# Shaping a minibinder against a ChrB C-terminal domain

The binder covers a patch of loops and helices on a ChrB C-terminal domain-containing protein from Pseudomonadota, where acidic and basic side chains mix with aromatic ones. It is a 66-residue minibinder that meets this surface with two helices and their connecting loop. All structures and binding effects here, however plausible, are computed rather than measured.

Target sequence: MLSPGEPQAVDGAIALLDRASYQARTWATRRHLWVDRAASAWLIKRFIDPQASFLWLDSPADCPADALGFDFDLATFTHIGDRVMFEVLRASFGVGNDKGLMGLGAMVHALDVGGSFVPEAAGFEAMLGGVRQRVADDDHLMREIGAVLDSLYLHFSGESQPARGKNKEIT

Starting binder: NNKGLSKEEQKIERMIKILRTMAFLTRKFLRRAKAPGNTAEEILLDLKELIAALKRYEAEFIKVAQ

Backbone model:
Amino acid sequence: MLSPGEPQAVDGAIALLDRASYQARTWATRRHLWVDRAASAWLIKRFIDPQASFLWLDSPADCPADALGFDFDLATFTHIGDRVMFEVLRASFGVGNDKGLMGLGAMVHALDVGGSFVPEAAGFEAMLGGVRQRVADDDHLMREIGAVLDSLYLHFSGESQPARGKNKEIT
Amino acid sequence: NNKGLSKEEQKIERMIKILRTMAFLTRKFLRRAKAPGNTAEEILLDLKELIAALKRYEAEFIKVAQ
Repeated sequence: MLSPGEPQAVDGAIALLDRASYQARTWATRRHLWVDRAASAWLIKRFIDPQASFLWLDSPADCPADALGFDFDLATFTHIGDRVMFEVLRASFGVGNDKGLMGLGAMVHALDVGGSFVPEAAGFEAMLGGVRQRVADDDHLMREIGAVLDSLYLHFSGESQPARGKNKEIT
Repeated sequence: NNKGLSKEEQKIERMIKILRTMAFLTRKFLRRAKAPGNTAEEILLDLKELIAALKRYEAEFIKVAQ
């Protein structure tokens, strides 16, 4: 039995995980993706587990025992304190120092819980809303929104670059 | 004494963090419910998940307060 005062998940430190132990896994979250879940799935596929498979659950009870759940009640990964799922995953897997991921994280946080102004946020939310209403399922959603997130990642990665350098890469 | 706080002040600080987390989850629920294309059934499912989580945080709050 743990004594009173043992670390609790509420606002505790986020333990660093070994990415090598999380390869080629099945990751699962609630279907009907919105900002944080979509960005988190993108982060998993691009930076954590490039061979990830995703399940979009009708209910948390449908999560297979051997799947890595995220962003639902009692999932393997859930919020810690006031950090959204994207922020928790960035910190847990040691990808938090990437400038592009910091910019995406700020955007996701502002959309998910408010607090700060991120100019790109309203545009992303509008595009996600349009895509969500147009596509048949979350697999199709992730194909379209994944490309948008790829583009925003590059955008946030280059914000401090000279304008000349940005034009060169575009052209 | 950790960080200059009495044991009672440390306990209260943890209780406040739990409340802040519960408020955070409620704010996420509200903003997610506003997403275009949601159905009432989906919002109800999200509410049921929120309530289940809040009940567990209530239990943790009571434990910390003891």

Substitutions are always in the binder. Each variant is compared with its parent, the best design up to that point.

## K17->E/R32->N/E49->D

In helix 1, K17 forms a salt bridge with target D11, and R32 sits near the like-charged target R37. In helix 2, E49 pairs with target R30 and touches P60. With only these substitutions, would predicted binding stay the same?

No, it increases, and this variant becomes the parent. E17 makes no lasting contact, N32 meets target W34 and hydrogen-bonds to D112, and D49 lies against target F72 and D73, bonding to the latter's backbone. Relieved repulsion may help, but the individual contributions are not separated here.

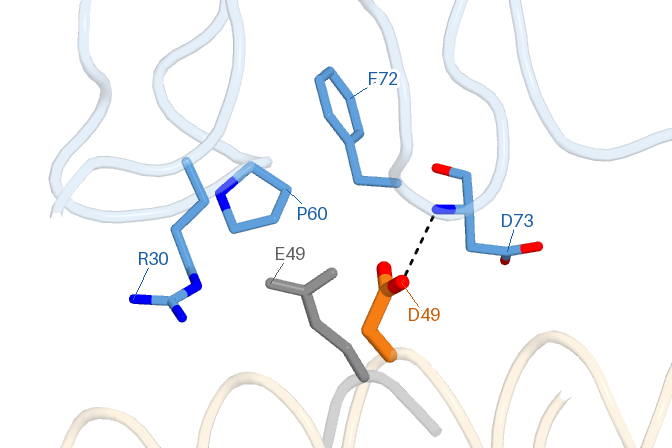
E49->D near target R30, P60, F72 and D73, with the old side chain gray, the new one orange and target residues blue. The close-ups each come from a single predicted structure, whose polar contacts are dashed; the discussion ignores those that don't recur across predictions.

## E60->M

E60, in helix 2, has no persistent target contact. Is complex formation predicted to be favoured or disfavoured by methionine here?

Disfavoured. M60 reaches target P7, and binder E17 and F24 also gain contacts, so the contacts do not explain the loss.

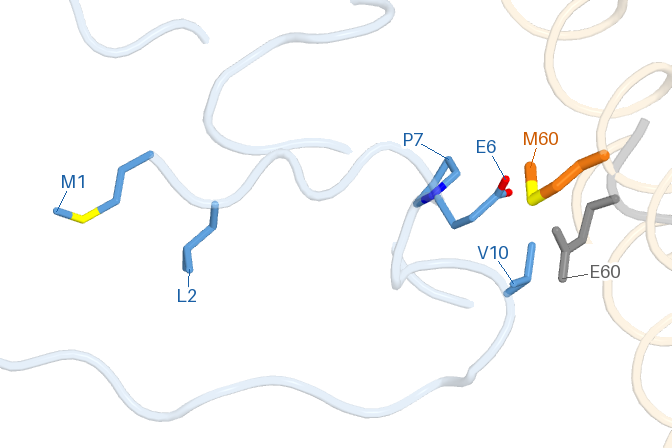
E60->M with target E6, P7 and V10.

## T21->E/L25->S/R31->D

Along helix 1, T21 grazes target H79 and G81, and L25 rests on H79. Binder R31 hydrogen-bonds to the backbone of target A110 and L111 and lies against D112 and V113. Do these substitutions compromise predicted recognition?

Yes, severely. E21 touches target G81 and S25 bonds to H79, but D31 keeps only target D112, and binder Y57 loses H79. Placing acid beside acid is a plausible cost, though any of the three could contribute.

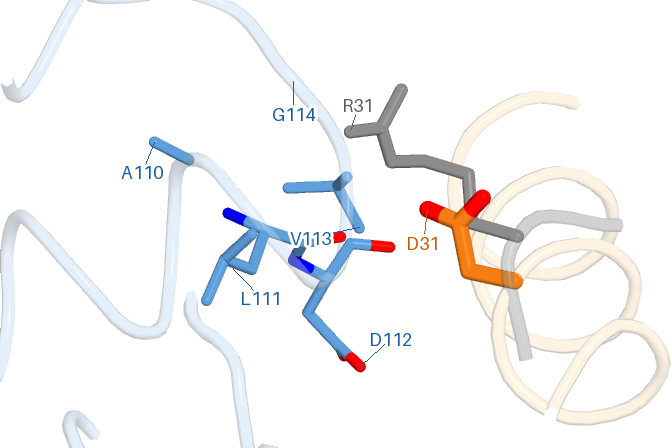
R31->D with target A110, L111, D112 and V113.

## D49->K

D49 sits against target F72 and D73. Does lysine here gain or lose predicted affinity?

It loses a great deal, and no reliable bound arrangement emerges. A long, positive side chain may fit poorly here and be repelled by nearby target R30.

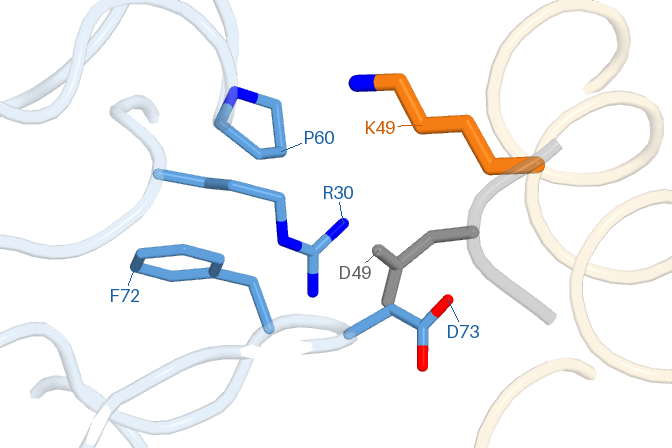
D49->K with target R30, P60, F72 and D73.

## R27->M

R27, in helix 1, leans on target V113 and hydrogen-bonds to its backbone. Does the methionine variant retain less predicted affinity than the parent?

No, about the same. M27 loses the bond but still touches target V113, suggesting that nonpolar contact is enough.

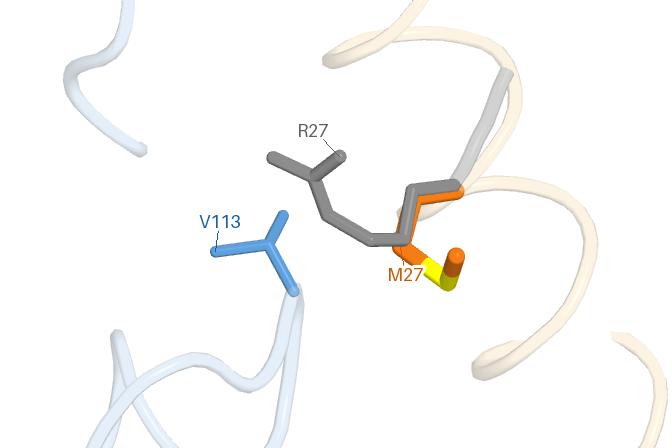
R27->M beside target V113.

## R14->L/F24->Y/A35->Y

In helix 1, R14 makes no regular contact, while F24 nestles among target D82, R83, V84 and V113. Loop residue A35 touches target W34. Would predicted binding be unchanged by these substitutions?

No, it falls sharply, leaving the binder's placement uncertain. Either tyrosine might crowd a close-fitting site, but no single substitution can be blamed.

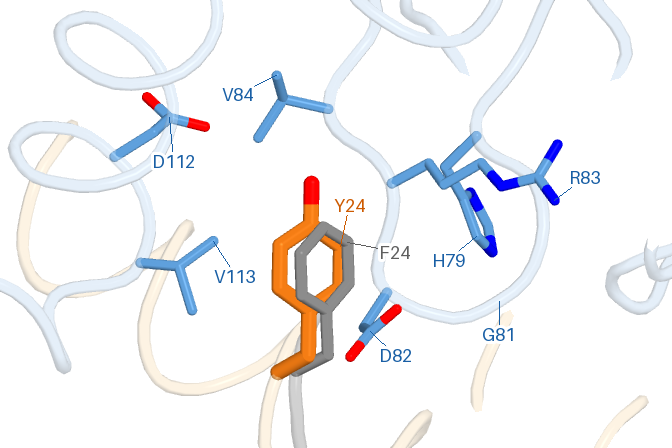
F24->Y with target H79, D82, R83, V84 and V113.

## K28->Y

K28, in helix 1, forms salt bridges with target D36, D71 and D112. Does the prediction favour or disfavour complex formation with tyrosine here?

It disfavours it. Y28 hydrogen-bonds to target D36 and D71 and touches H79, V84 and D112, while binder Y57 loses H79. Broader contact apparently cannot replace a positive charge among clustered aspartates.

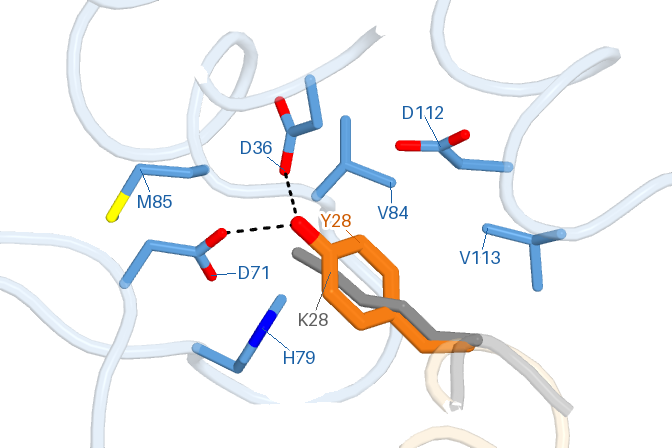
K28->Y with target D36, D71, H79, V84 and D112.

## A35->S/E42->A/Y57->Q

A35 touches target W34. In helix 2, E42 pairs with target R31 and bonds to H32, while Y57 rests on and bonds to target H79. Is predicted recognition compromised?

Yes. S35 keeps target W34 and adds a hydrogen bond to R132, but A42 merely touches target H32, and Q57 loses H79. The lost polar interactions may outweigh the gains, although other contacts shift too.

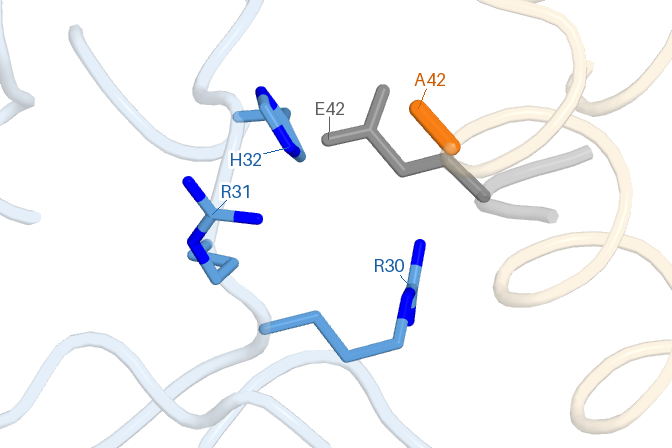
E42->A with target R30, R31 and H32.

## R31->K

Binder R31 bonds to the backbone of target A110 and L111, beside D112 and V113. Is the lysine variant expected to gain or lose affinity?

Neither; predicted affinity is about unchanged. K31 gives up those bonds but stays against target D112 and V113. Charge and reach seem to matter more than the bonds.

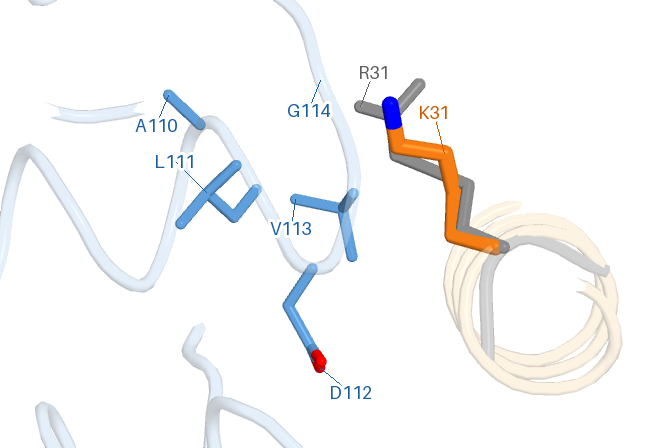
R31->K with target A110, L111, D112 and V113.

## R31->E

The parent still has arginine here, lying against target D112 and V113. Does glutamate retain less predicted affinity?

Yes. E31 touches only target D112, and binder R27 loses its bond to target V113. Since lysine manages without the A110 and L111 bonds, the reversed charge is the likelier cause.

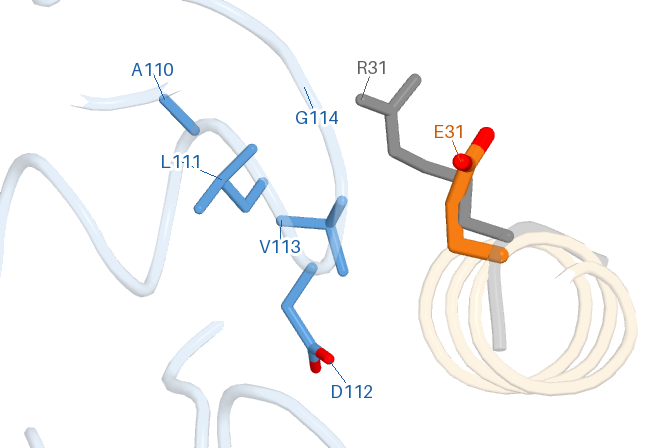
R31->E with target A110, L111, D112 and V113.

## R31->L/E42->R/E60->D

Binder R31 adjoins target D112, E42 engages target R31 and H32, and E60 has no stable partner. Would modelled binding hold steady with these replacements?

No, it drops greatly. L31 still touches target D112 and V113, R42 touches target H32 without the salt bridge or hydrogen bond, and D60 stays unengaged. Removing a positive charge near an acid while adding one near arginines probably hurts, in unknown proportions.

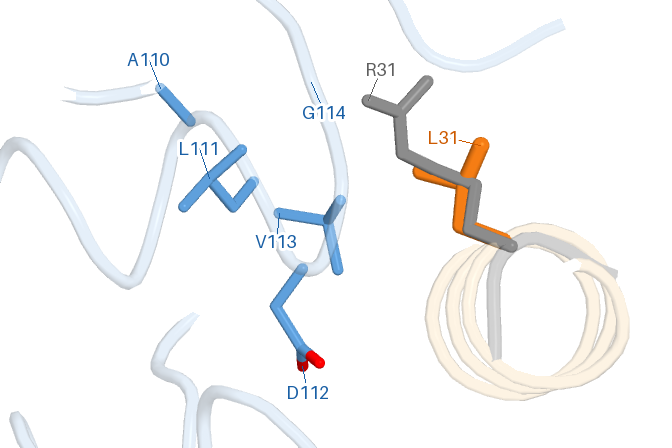
R31->L with target A110, L111, D112 and V113.

## Y57->E

Y57 lies against target H79 and hydrogen-bonds to it. Is the modelled complex favoured or disfavoured by glutamate?

Favoured, and the variant becomes the parent. E57 keeps a hydrogen bond to target H79, while binder A52 and R56 gain contact with target D73. The carboxylate may suit histidine well, and losing the ring may let helix 2 settle closer.

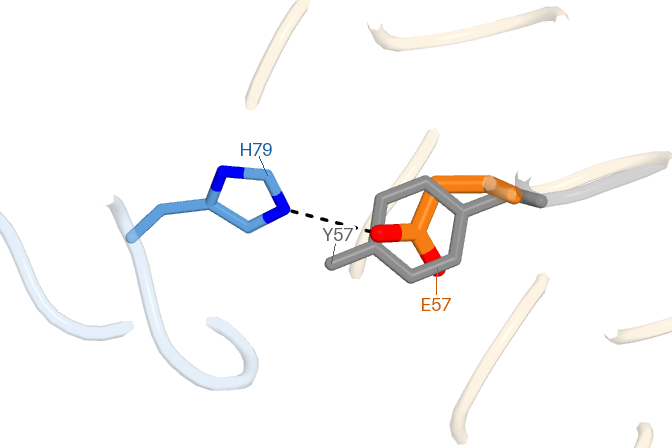
Y57->E beside target H79.

## K28->S/P36->L/D49->E

K28 pairs with target D36, D71 and D112. Loop residue P36 touches target W34, G129 and Q133, and D49 meets target F72 and D73. Do these substitutions compromise predicted recognition?

Yes, heavily, and no dependable complex is modelled. Serine cannot form lysine's salt bridges, a likely cost, but the other substitutions may share responsibility.

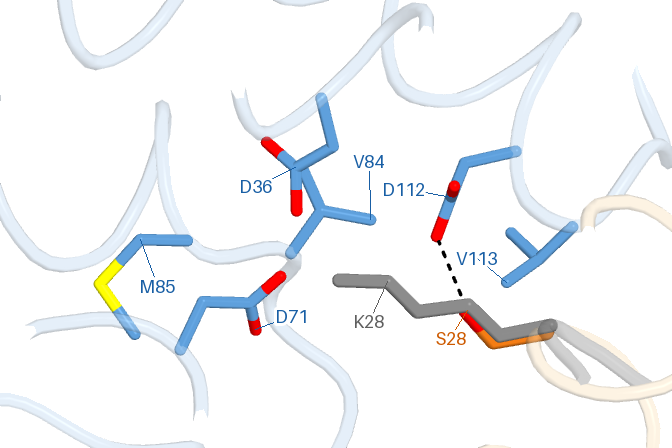
K28->S with target D36, D71, V84 and D112.

## P36->S

P36 fits against target W34, G129 and Q133. Does serine here gain or lose predicted affinity?

It loses. S36 keeps only target W34. Proline's ring probably supplies both contact surface and stiffness to the loop.

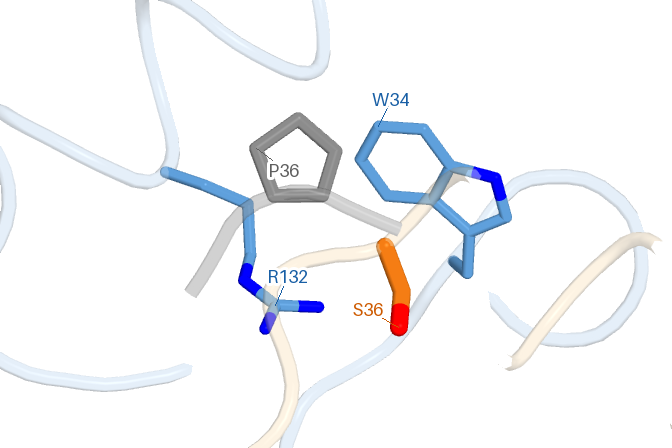
P36->S near target W34 and R132, with the old binder laid onto the new pose.

## E42->D/L44->A/A53->K

In helix 2, E42 engages target R31 and H32, L44 has no consistent target contact, and A53 only brushes target D73. Does this variant retain less predicted affinity?

No, about the same. D42 keeps target H32 but loses the salt bridge, A44 remains unengaged, and K53 reaches target F72, D73 and H79. Gains and losses may cancel.

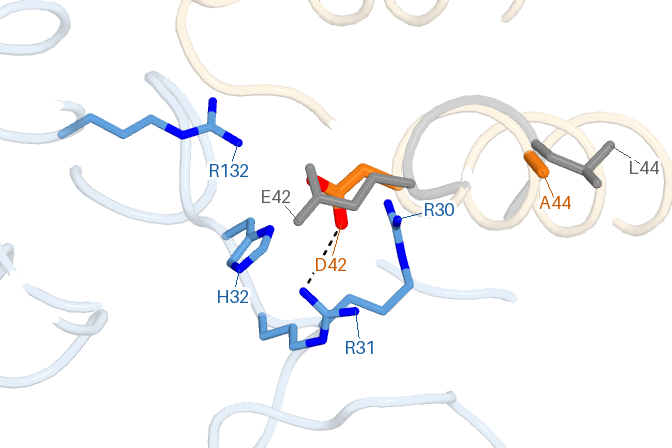
E42->D/L44->A with target R30, R31, H32 and R132.

## R27->P

R27 rests on target V113 from within helix 1. If proline were the only difference, would predicted binding remain the same?

No, it decreases sharply. P27 scarcely reaches target D112 and V113, and binder K28 loses some contact with target D36. Unlike methionine, proline lacks a backbone NH and probably distorts the helix.

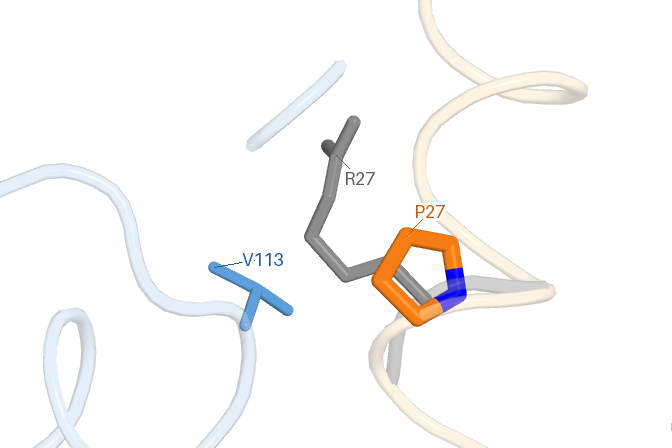
R27->P beside target V113.

## D49->E

D49 touches target F72 and D73 and bonds to the D73 backbone. Is complex formation predicted to be favoured or disfavoured by restoring glutamate?

Disfavoured. E49 keeps the bond but trades the close fit against target F72 and D73 for P60. With charge unchanged, the shorter side chain seems to fit better, suggesting it contributed to the first variant's gain.

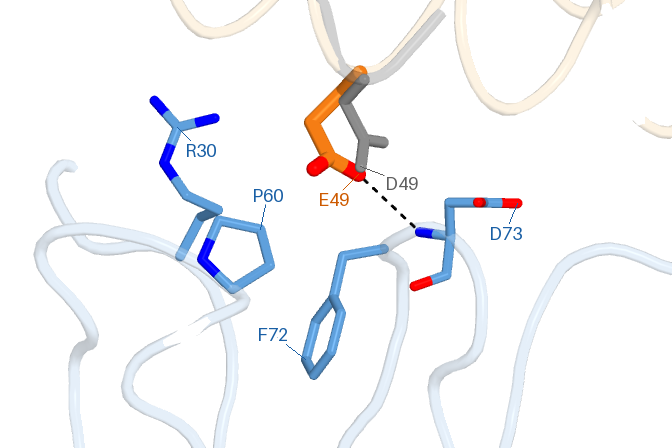
D49->E with target R30, P60, F72 and D73.

## T21->V

T21, in helix 1, now lies against target G81. Does valine compromise predicted recognition?

No, it is essentially unaffected. The similarly shaped V21 keeps that contact, so threonine's hydroxyl appears dispensable.

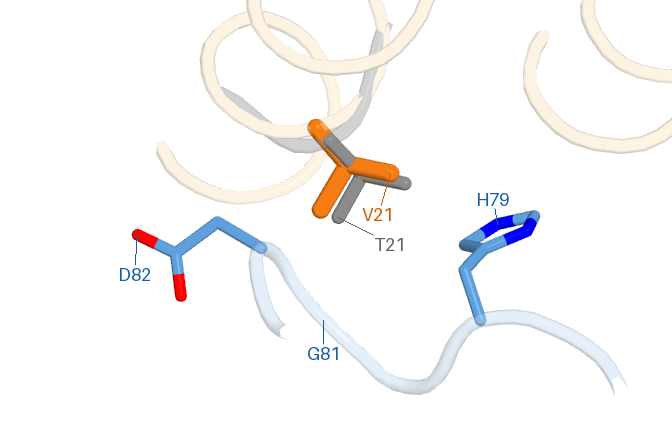
T21->V with target H79, G81 and D82.

## A53->R

A53 makes only glancing contact with target D73. Does arginine here gain or lose predicted affinity?

It gains, and the substitution is kept. R53 forms a salt bridge with target D71, hydrogen-bonds to the D71 backbone and to T78 and H79, and lies along F72 and D73. Its length and branched, positive tip likely exploit an acidic site beyond alanine's reach. The earlier K53 also reached this loop, but without these bonds.

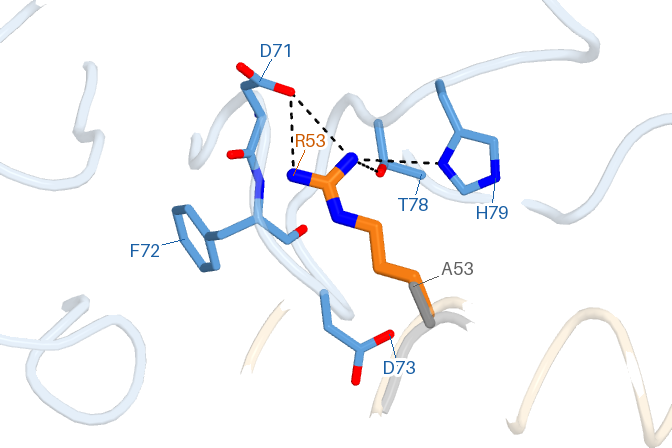
A53->R with target D71, F72, D73, T78 and H79.

## The resulting design

The best design overall carries K17->E/R32->N/E49->D/A53->R/Y57->E. Its predicted binding is far better than the starting binder's, and its interface is modelled with confidence.

Final binder: NNKGLSKEEQKIERMIEILRTMAFLTRKFLRNAKAPGNTAEEILLDLKDLIARLKREEAEFIKVAQ

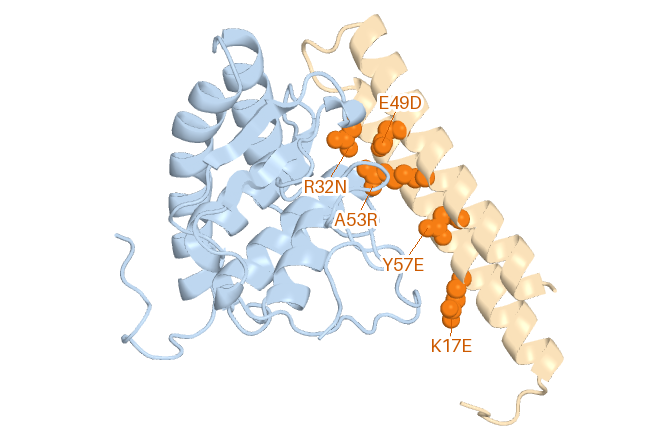
The final complex, with the target pale blue, the binder pale orange and side chains that differ from the start as orange spheres.

## What this target wants from a binder

The predictions favour positive side chains facing the target's aspartates: lysine at binder position 28 for D36, D71 and D112, arginine or lysine at 31 beside D112, and arginine at 53 for D71. Binder R56 also pairs with target D73.

Elsewhere they favour acids: a short aspartate at binder position 49 against target F72, and glutamate at 57 for target H79. Binder E42 and D46 pair with target R31 and R30 respectively, though neither is tested alone.

Nonpolar contacts complete the interface. Proline is preferred to serine at binder position 36, by target W34, while position 27 accepts arginine or methionine and 21 threonine or valine. Binder F24, against the target's D82 to V84 loop, and N32, between target W34 and D112, belong to the best design, but their separate contributions remain unknown.

The predictions argue against reversing the charge at binder position 31 or 49, lengthening 49, or placing tyrosine at 28, proline at 27 or methionine at 60. Extra contact alone does not ensure better predicted binding; charge and shape must suit the site.